# Weighing changes to a minibinder for a CPCC domain protein

The target is a cysteine-rich CPCC domain-containing protein from the Rhizobium/Agrobacterium group.

Target sequence: MPKQESAAYRCPCCKSLTLHERAGYEICPVCYWEDDGQDDPYADQMRGGPNGMSLTQGRLNYKKYGAVEKRLKKHARKPTDDELPP

Starting binder: DLFMFLRQVRTYSQLIPLHLRLAERARASGQYYLSYMYIKTIERDVRILIAVLNGPDMAEAALDPDEKARRRAQQ

Nothing here has been measured at the bench: the structures and the effects on binding are all computed predictions.

## 1. Y38→M

In the starting design, our running best for now, Y38 on helix 2 rests against target E26 and I27 and hydrogen-bonds to the I27 backbone. Is binding gained or reduced with Y38→M?

Reduced, the prediction says, so tyrosine stays. This candidate cannot be placed on the target with confidence, so we have no new contacts to inspect. Methionine lacks both the ring and the hydroxyl, and either loss might matter.

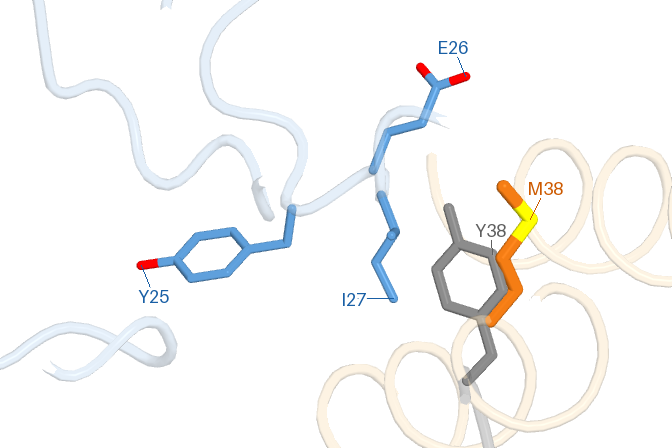
Binder Y38→M beside target Y25, E26 and I27, with the old side chain gray, the new one orange and target residues blue. Only one of the repeated predictions is pictured each time, with dashes for its possible hydrogen bonds; the text counts only contacts that most of the models share.

## 2. Y33→L and R44→M

On binder helix 2, Y33 lies against target Y32, L72 and H75, while R44 meets target P50. True or false: compared with the running best, Y33→L with R44→M changes binding very little.

False; predicted binding deteriorates, and neither is kept. The binder shifts, leucine misses target L72, and methionine finds no lasting partner. The smaller leucine may cover too little surface, but this candidate alone cannot separate the two changes.

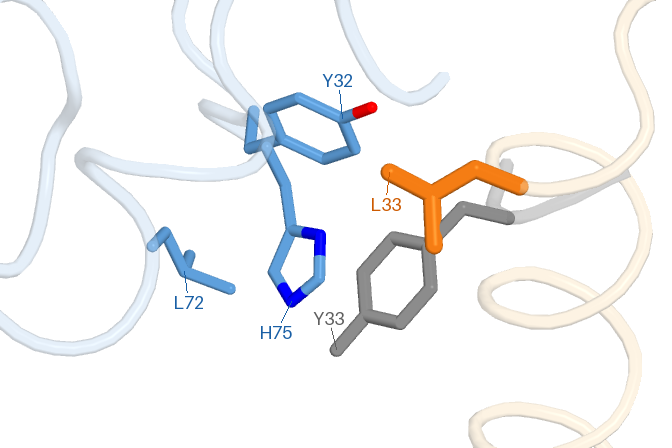
Binder Y33→L with target Y32, L72 and H75.

## 3. Y38→V

Return to binder Y38, with its packing against target E26 and I27 and its bond to the I27 backbone. Tell me if Y38→V compromises binding.

Yes, modelled binding is compromised, and the running best stands. Again no reliable placement emerges. Valine is probably too short to fill in for the ring, and its side chain cannot hydrogen-bond.

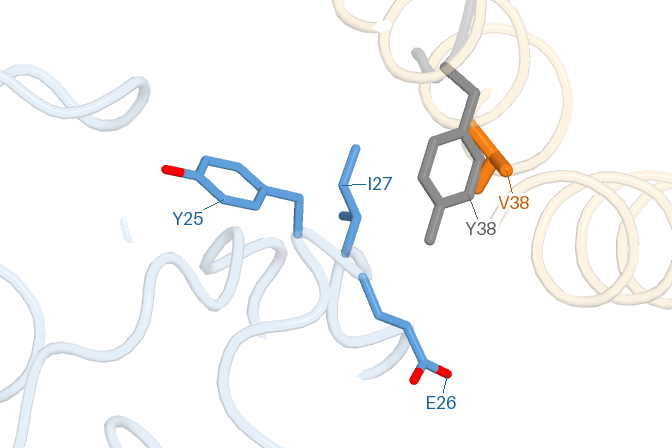
Binder Y38→V with target Y25, E26 and I27.

## 4. L18→K

On binder helix 1, L18 only grazes G24 in a target loop. Does L18→K render the binder less effective at binding the target?

No, it is predicted to be more effective, and this candidate becomes the running best. Lysine forms a salt bridge with target E21, lies against G24 and hydrogen-bonds to that glycine's backbone. An acidic loop with an accessible backbone plausibly suits a long, positive side chain better than a purely hydrophobic one.

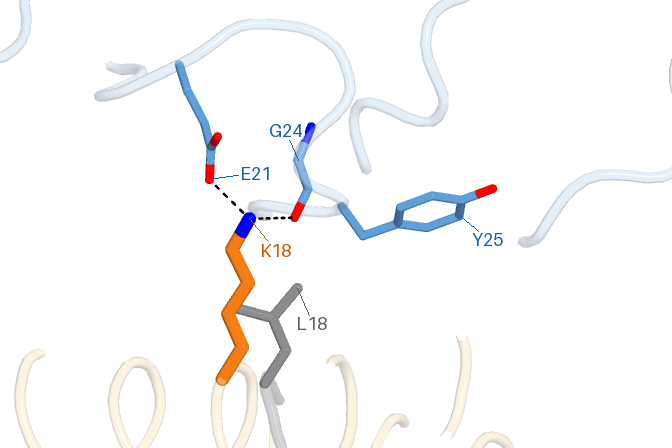
Binder L18→K near target E21, G24 and Y25.

## 5. Y33→F

Binder Y33 spans Y32 on a target strand and L72 and H75 in a helical part of the target. Is binding gained or reduced with Y33→F?

Neither; computed binding is about unchanged, and we keep tyrosine. Phenylalanine holds the same partners, although binder L34 loses a backbone hydrogen bond to target Y32. The ring seems to do the work here, with little help from the hydroxyl.

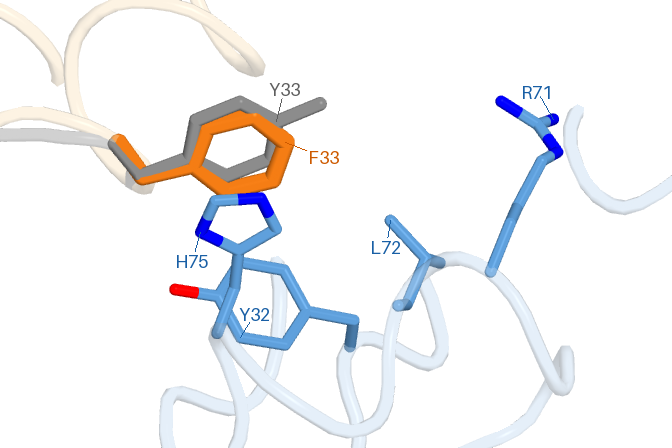
Binder Y33→F among target Y32, R71, L72 and H75.

## 6. L34→W

Next along helix 2, binder L34 nestles against target I27, P29 and Y32, with a backbone hydrogen bond to Y32. True or false: L34→W makes very little difference to binding.

False; binding deteriorates in the model, so leucine remains. Tryptophan touches the same residues, but the binder moves. Its K18 loses the salt bridge and hydrogen bond, and its Y33 leaves target Y32. In return, K18 reaches target Y25 and binder H19 bonds to target E34. The bulky ring probably forces a poorer overall fit.

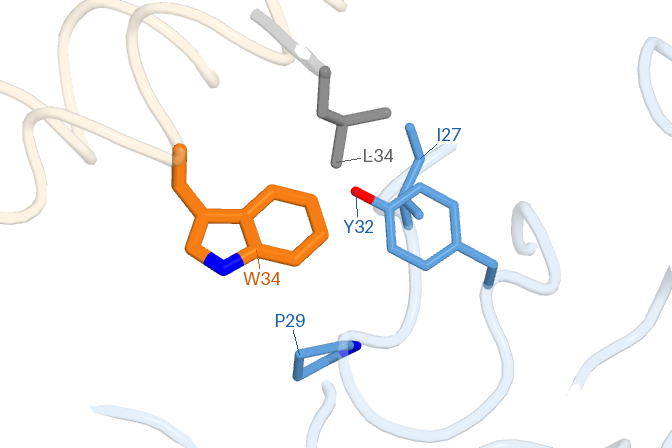
Binder L34→W with target I27, P29 and Y32, the old binder laid onto the new pose.

## 7. L34→E

Stay with binder L34 and its target neighbors I27, P29 and Y32. Tell me if L34→E compromises binding.

Yes, predicted binding is severely compromised, and the change is dropped. The binder shifts, and glutamate only skims target I27 and P29. Burying a charge against a hydrophobic patch is costly, which likely explains the retreat.

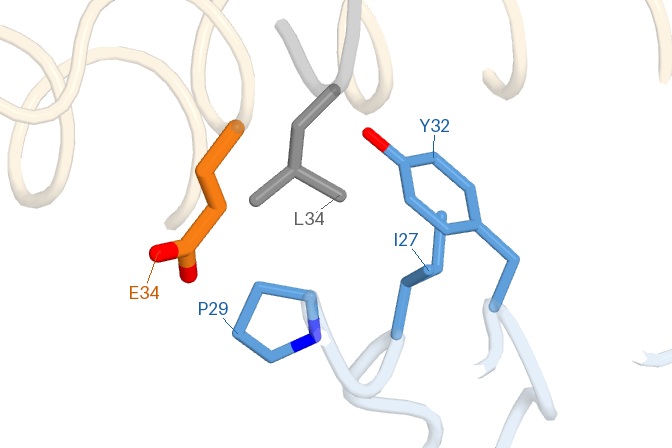
Binder L34→E beside target I27, P29 and Y32.

## 8. Y38→F

Binder Y38 both leans on target E26 and I27 and bonds to the I27 backbone. Does Y38→F, which removes only the hydroxyl, make the binder less effective?

Yes, far less effective by prediction, so tyrosine is retained. The ring still meets both target residues, but the hydrogen bond is gone, which suggests that this bond matters greatly. Notice that the same change hardly registers at binder position 33.

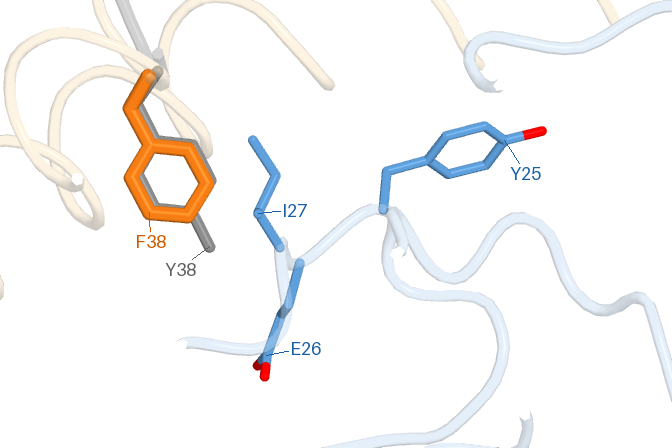
Binder Y38→F beside target Y25, E26 and I27.

## 9. T41→A

T41, on binder helix 2, makes only glancing contact with target I27 and E34. Is binding gained or reduced with T41→A?

Gained, according to the model, and A41 joins K18 in the running best. Alanine itself merely brushes target E34. Elsewhere, though, binder H19 gains a hydrogen bond to that glutamate, and binder M37 settles against target L72. A smaller side chain that favors helices may let its neighbors seat better.

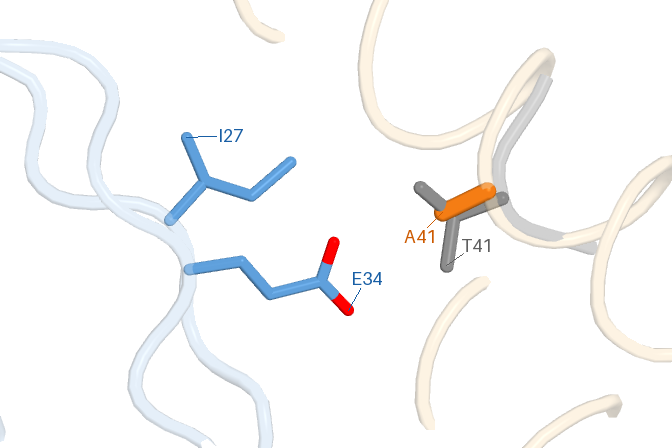
Binder T41→A near target I27 and E34.

## 10. L34→Q

In this running best, binder L34 still covers target I27, P29 and Y32. True or false: L34→Q changes binding very little.

False; computed binding deteriorates, and we stay with leucine. Glutamine touches target P29 and Y32, bonds to the I27 backbone and makes a backbone hydrogen bond with Y32. Those bonds apparently do not repay the cost of stripping water from an amide and losing hydrophobic contact with I27.

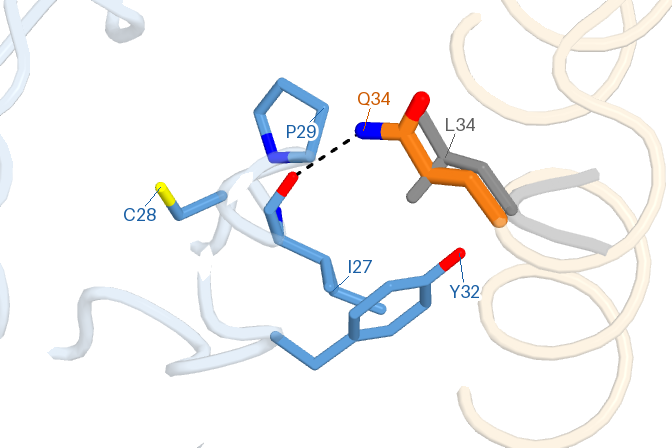
Binder L34→Q with target I27, C28, P29 and Y32.

## 11. R44→M

Binder R44 now forms a salt bridge with target E34 as well as touching P50. Tell me if R44→M on its own compromises binding.

No, predicted binding is essentially intact, though the change is not adopted. Methionine holds no persistent contact, so arginine's interactions appear dispensable. That points to Y33→L as the likelier cause of the loss in candidate 2, although the rest of the binder has since changed.

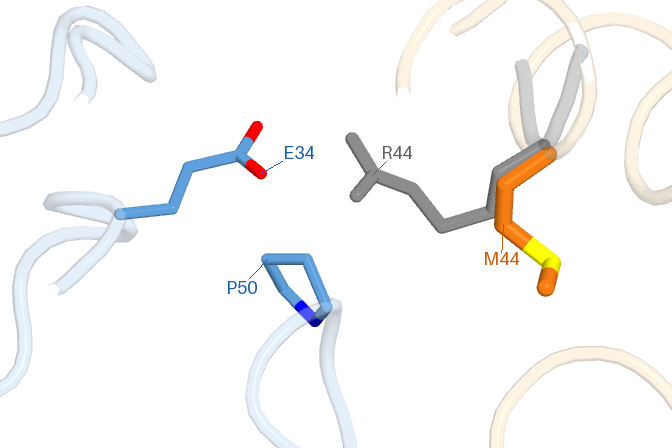
Binder R44→M near target E34 and P50.

## 12. L15→Y

On binder helix 1, L15 sits against Y25 of a target strand. Does L15→Y render the binder less effective?

Yes, it is expected to bind less well, and leucine stays. Tyrosine still meets target Y25, so the contacts do not explain the loss. Perhaps the larger, stiffer side chain fits less comfortably.

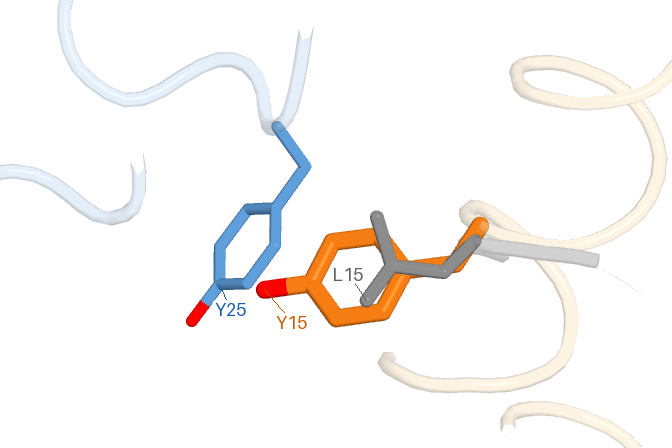
Binder L15→Y beside target Y25.

## 13. M37→V

From helix 2, binder M37 reaches target Y32 and L72. Is binding gained or reduced with M37→V?

Neither; it is about the same in the model, and the running best keeps methionine. The shorter valine touches target Y32 but not L72, so reaching L72 from this position seems to add little.

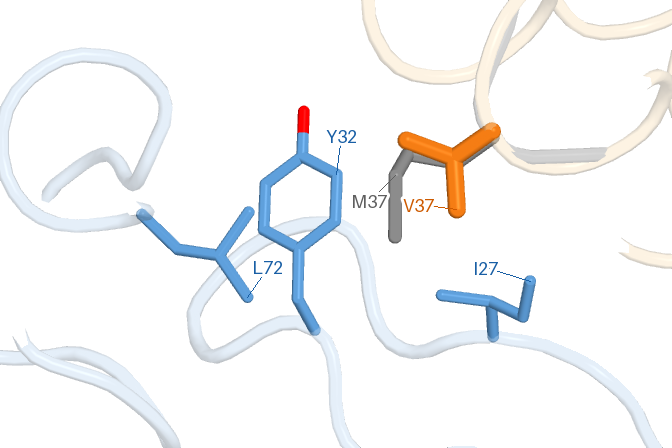
Binder M37→V with target I27, Y32 and L72.

## 14. R10→T

R10, on binder helix 1, has no regular partner on the target. True or false: compared with the running best, R10→T changes binding very little.

True, as predicted, and the change is not carried forward. Threonine does not engage the target either, so this position presumably lies outside the working interface.

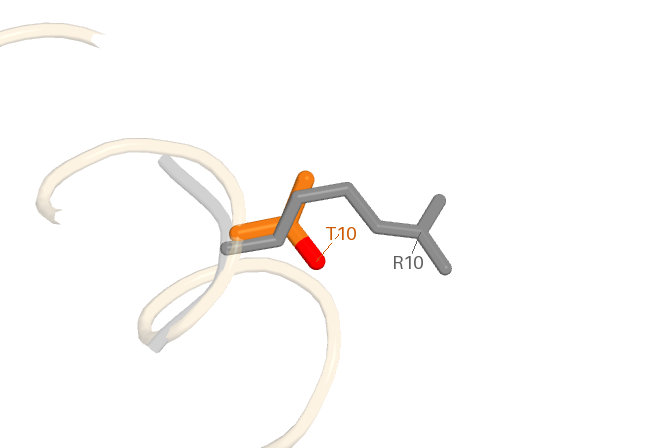
Binder R10→T, with no target residue close enough to be drawn.

## 15. L22→N and Y38→I

Binder L22, on helix 1, touches target E26, while binder Y38 contacts E26 and I27 and bonds to the latter's backbone. Tell me if L22→N together with Y38→I compromises binding.

Yes, modelled binding falls steeply, and both are discarded. Asparagine still meets target E26, but isoleucine scarcely reaches I27 and makes no hydrogen bond. Binder K18 lets go of target G24, and binder H19 trades its bond to the target Y25 backbone for simple packing. Binder Q31 gains a hydrogen bond to target R77. Earlier candidates make Y38→I the natural suspect, but L22→N may contribute.

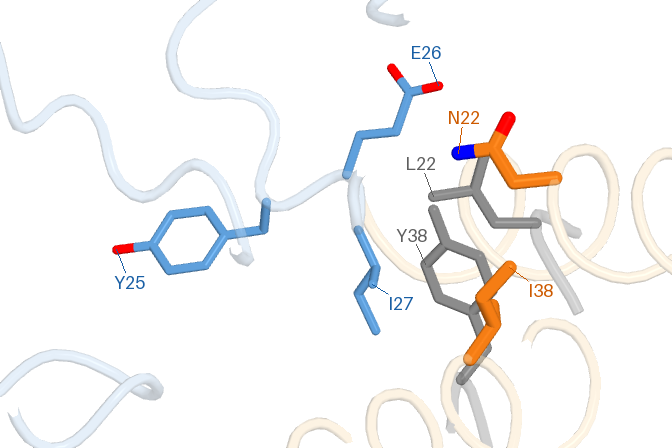
Binder Y38→I and L22→N with target Y25, E26 and I27.

## 16. R44→N

Consider binder R44 again, paired with target E34 and resting on P50. Does R44→N leave the binder less effective?

No; it is predicted to be about equally effective, and arginine stays. Asparagine has no stable contact, while binder P65 and K68 now touch target G48, with K68 bonding to its backbone. These might compensate, but R44→M already suggests there is little to make up.

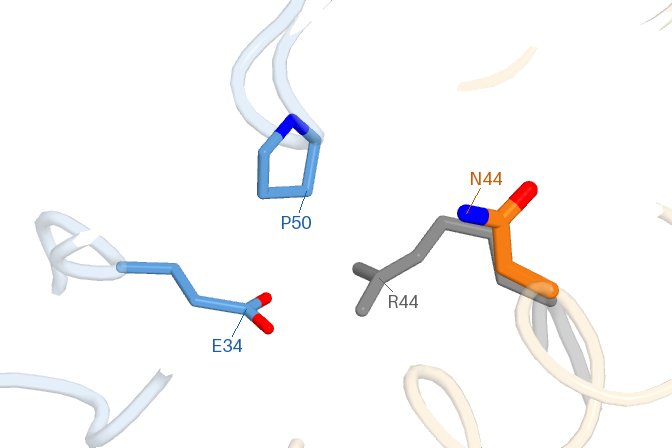
Binder R44→N near target E34 and P50.

## 17. Y38→R

Binder Y38 offers a ring to target E26 and I27 and a hydrogen bond to the I27 backbone. Is binding gained or reduced with Y38→R?

Greatly reduced, in the prediction, so the running best stands. Arginine keeps the bond but loses the packing. Binder L15 parts from target Y25, and binder K18 from target G24. New contacts from binder K18, H19 and Q31 to target E21, G24 and R77, respectively, do not rescue it. Alongside Y38→F, this suggests that the site needs ring and hydrogen bond together.

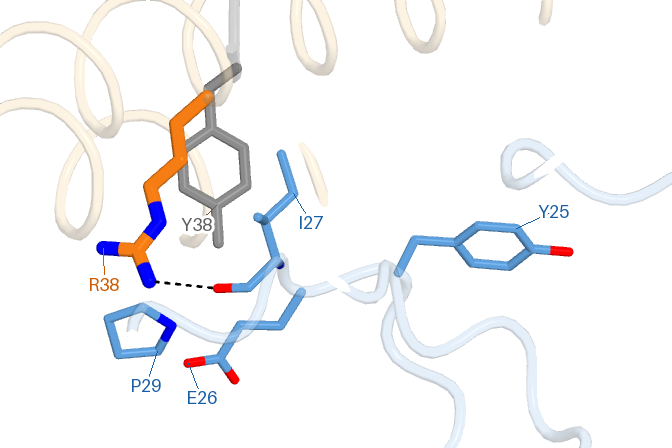
Binder Y38→R among target Y25, E26, I27 and P29.

## 18. L15→G

Binder L15 has target Y25 as its partner. True or false: L15→G has very little effect on binding.

False; computed binding deteriorates sharply, and leucine is kept. Glycine makes no sustained contact, and binder L34 also loses target P29. Removing the side chain probably uncovers target Y25, and glycine's flexibility may loosen helix 1 as well.

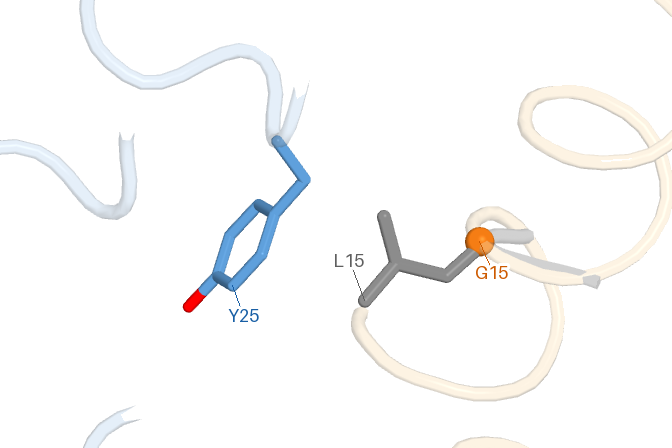
Binder L15→G beside target Y25.

## 19. M37→S and I42→A

On binder helix 2, M37 touches target Y32 and L72, whereas I42 has no consistent contact with the target. Tell me if M37→S with I42→A compromises binding.

It doesn't; it strengthens predicted binding, and both changes enter the running best. Serine touches only target Y32, and alanine remains unengaged. Packing is even lost between binder K18, L22 and R44 and target G24, E26 and P50, respectively. The contacts do not explain the gain, and neither change can take the credit alone.

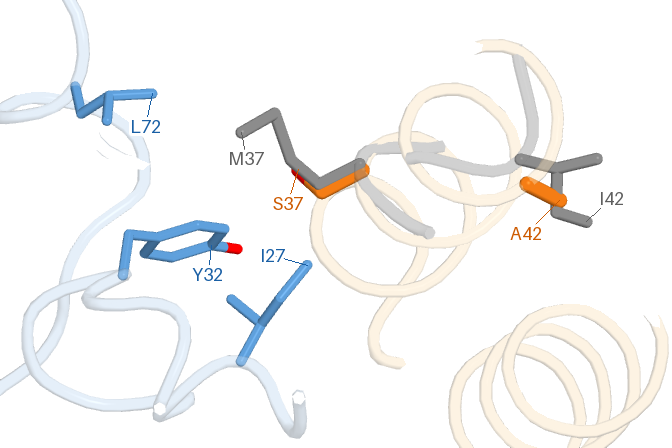
Binder M37→S and I42→A with target I27, Y32 and L72.

## What does this target want from a binder?

Candidate 19 is the best overall. It carries L18→K, M37→S, T41→A and I42→A, has a confidently modelled interface, and is predicted to bind far better than the starting design.

Final binder: DLFMFLRQVRTYSQLIPKHLRLAERARASGQYYLSYSYIKAAERDVRILIAVLNGPDMAEAALDPDEKARRRAQQ

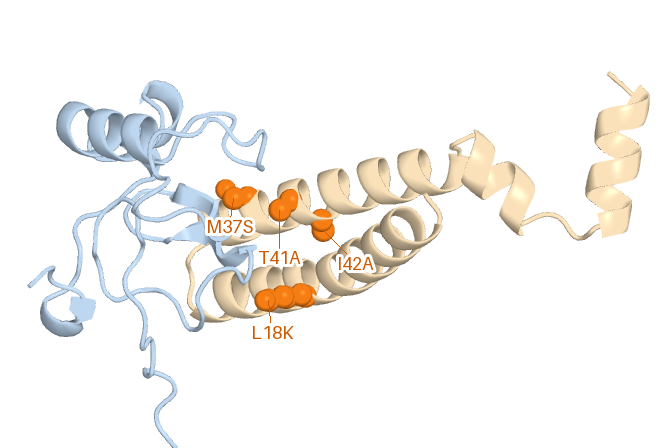
The whole final complex, with the target pale blue, the binder pale orange and the side chains that differ from the start as orange spheres.

On binder helix 2, the predictions strongly favor tyrosine at 38, where it covers target E26 and I27 and bonds to the I27 backbone. They prefer leucine at binder position 34, a medium-sized hydrophobic residue for the patch of target I27, P29 and Y32. At binder position 33, either tyrosine or phenylalanine serves against target Y32, L72 and H75.

On binder helix 1, they favor leucine at 15 against target Y25, and lysine at 18 to engage target E21 and the G24 backbone. Binder H19 bonds to target E34 and the Y25 backbone, though no candidate tests a replacement.

Small residues are favored at binder position 41 and, as a pair, at 37 and 42. Positions 10 and 44 tolerate the changes tried alone, even when a salt bridge is lost at 44. The predictions argue against replacing binder Y38, putting a bulky, acidic or polar side chain at 34, or exchanging L15 for something as large as tyrosine or as small as glycine.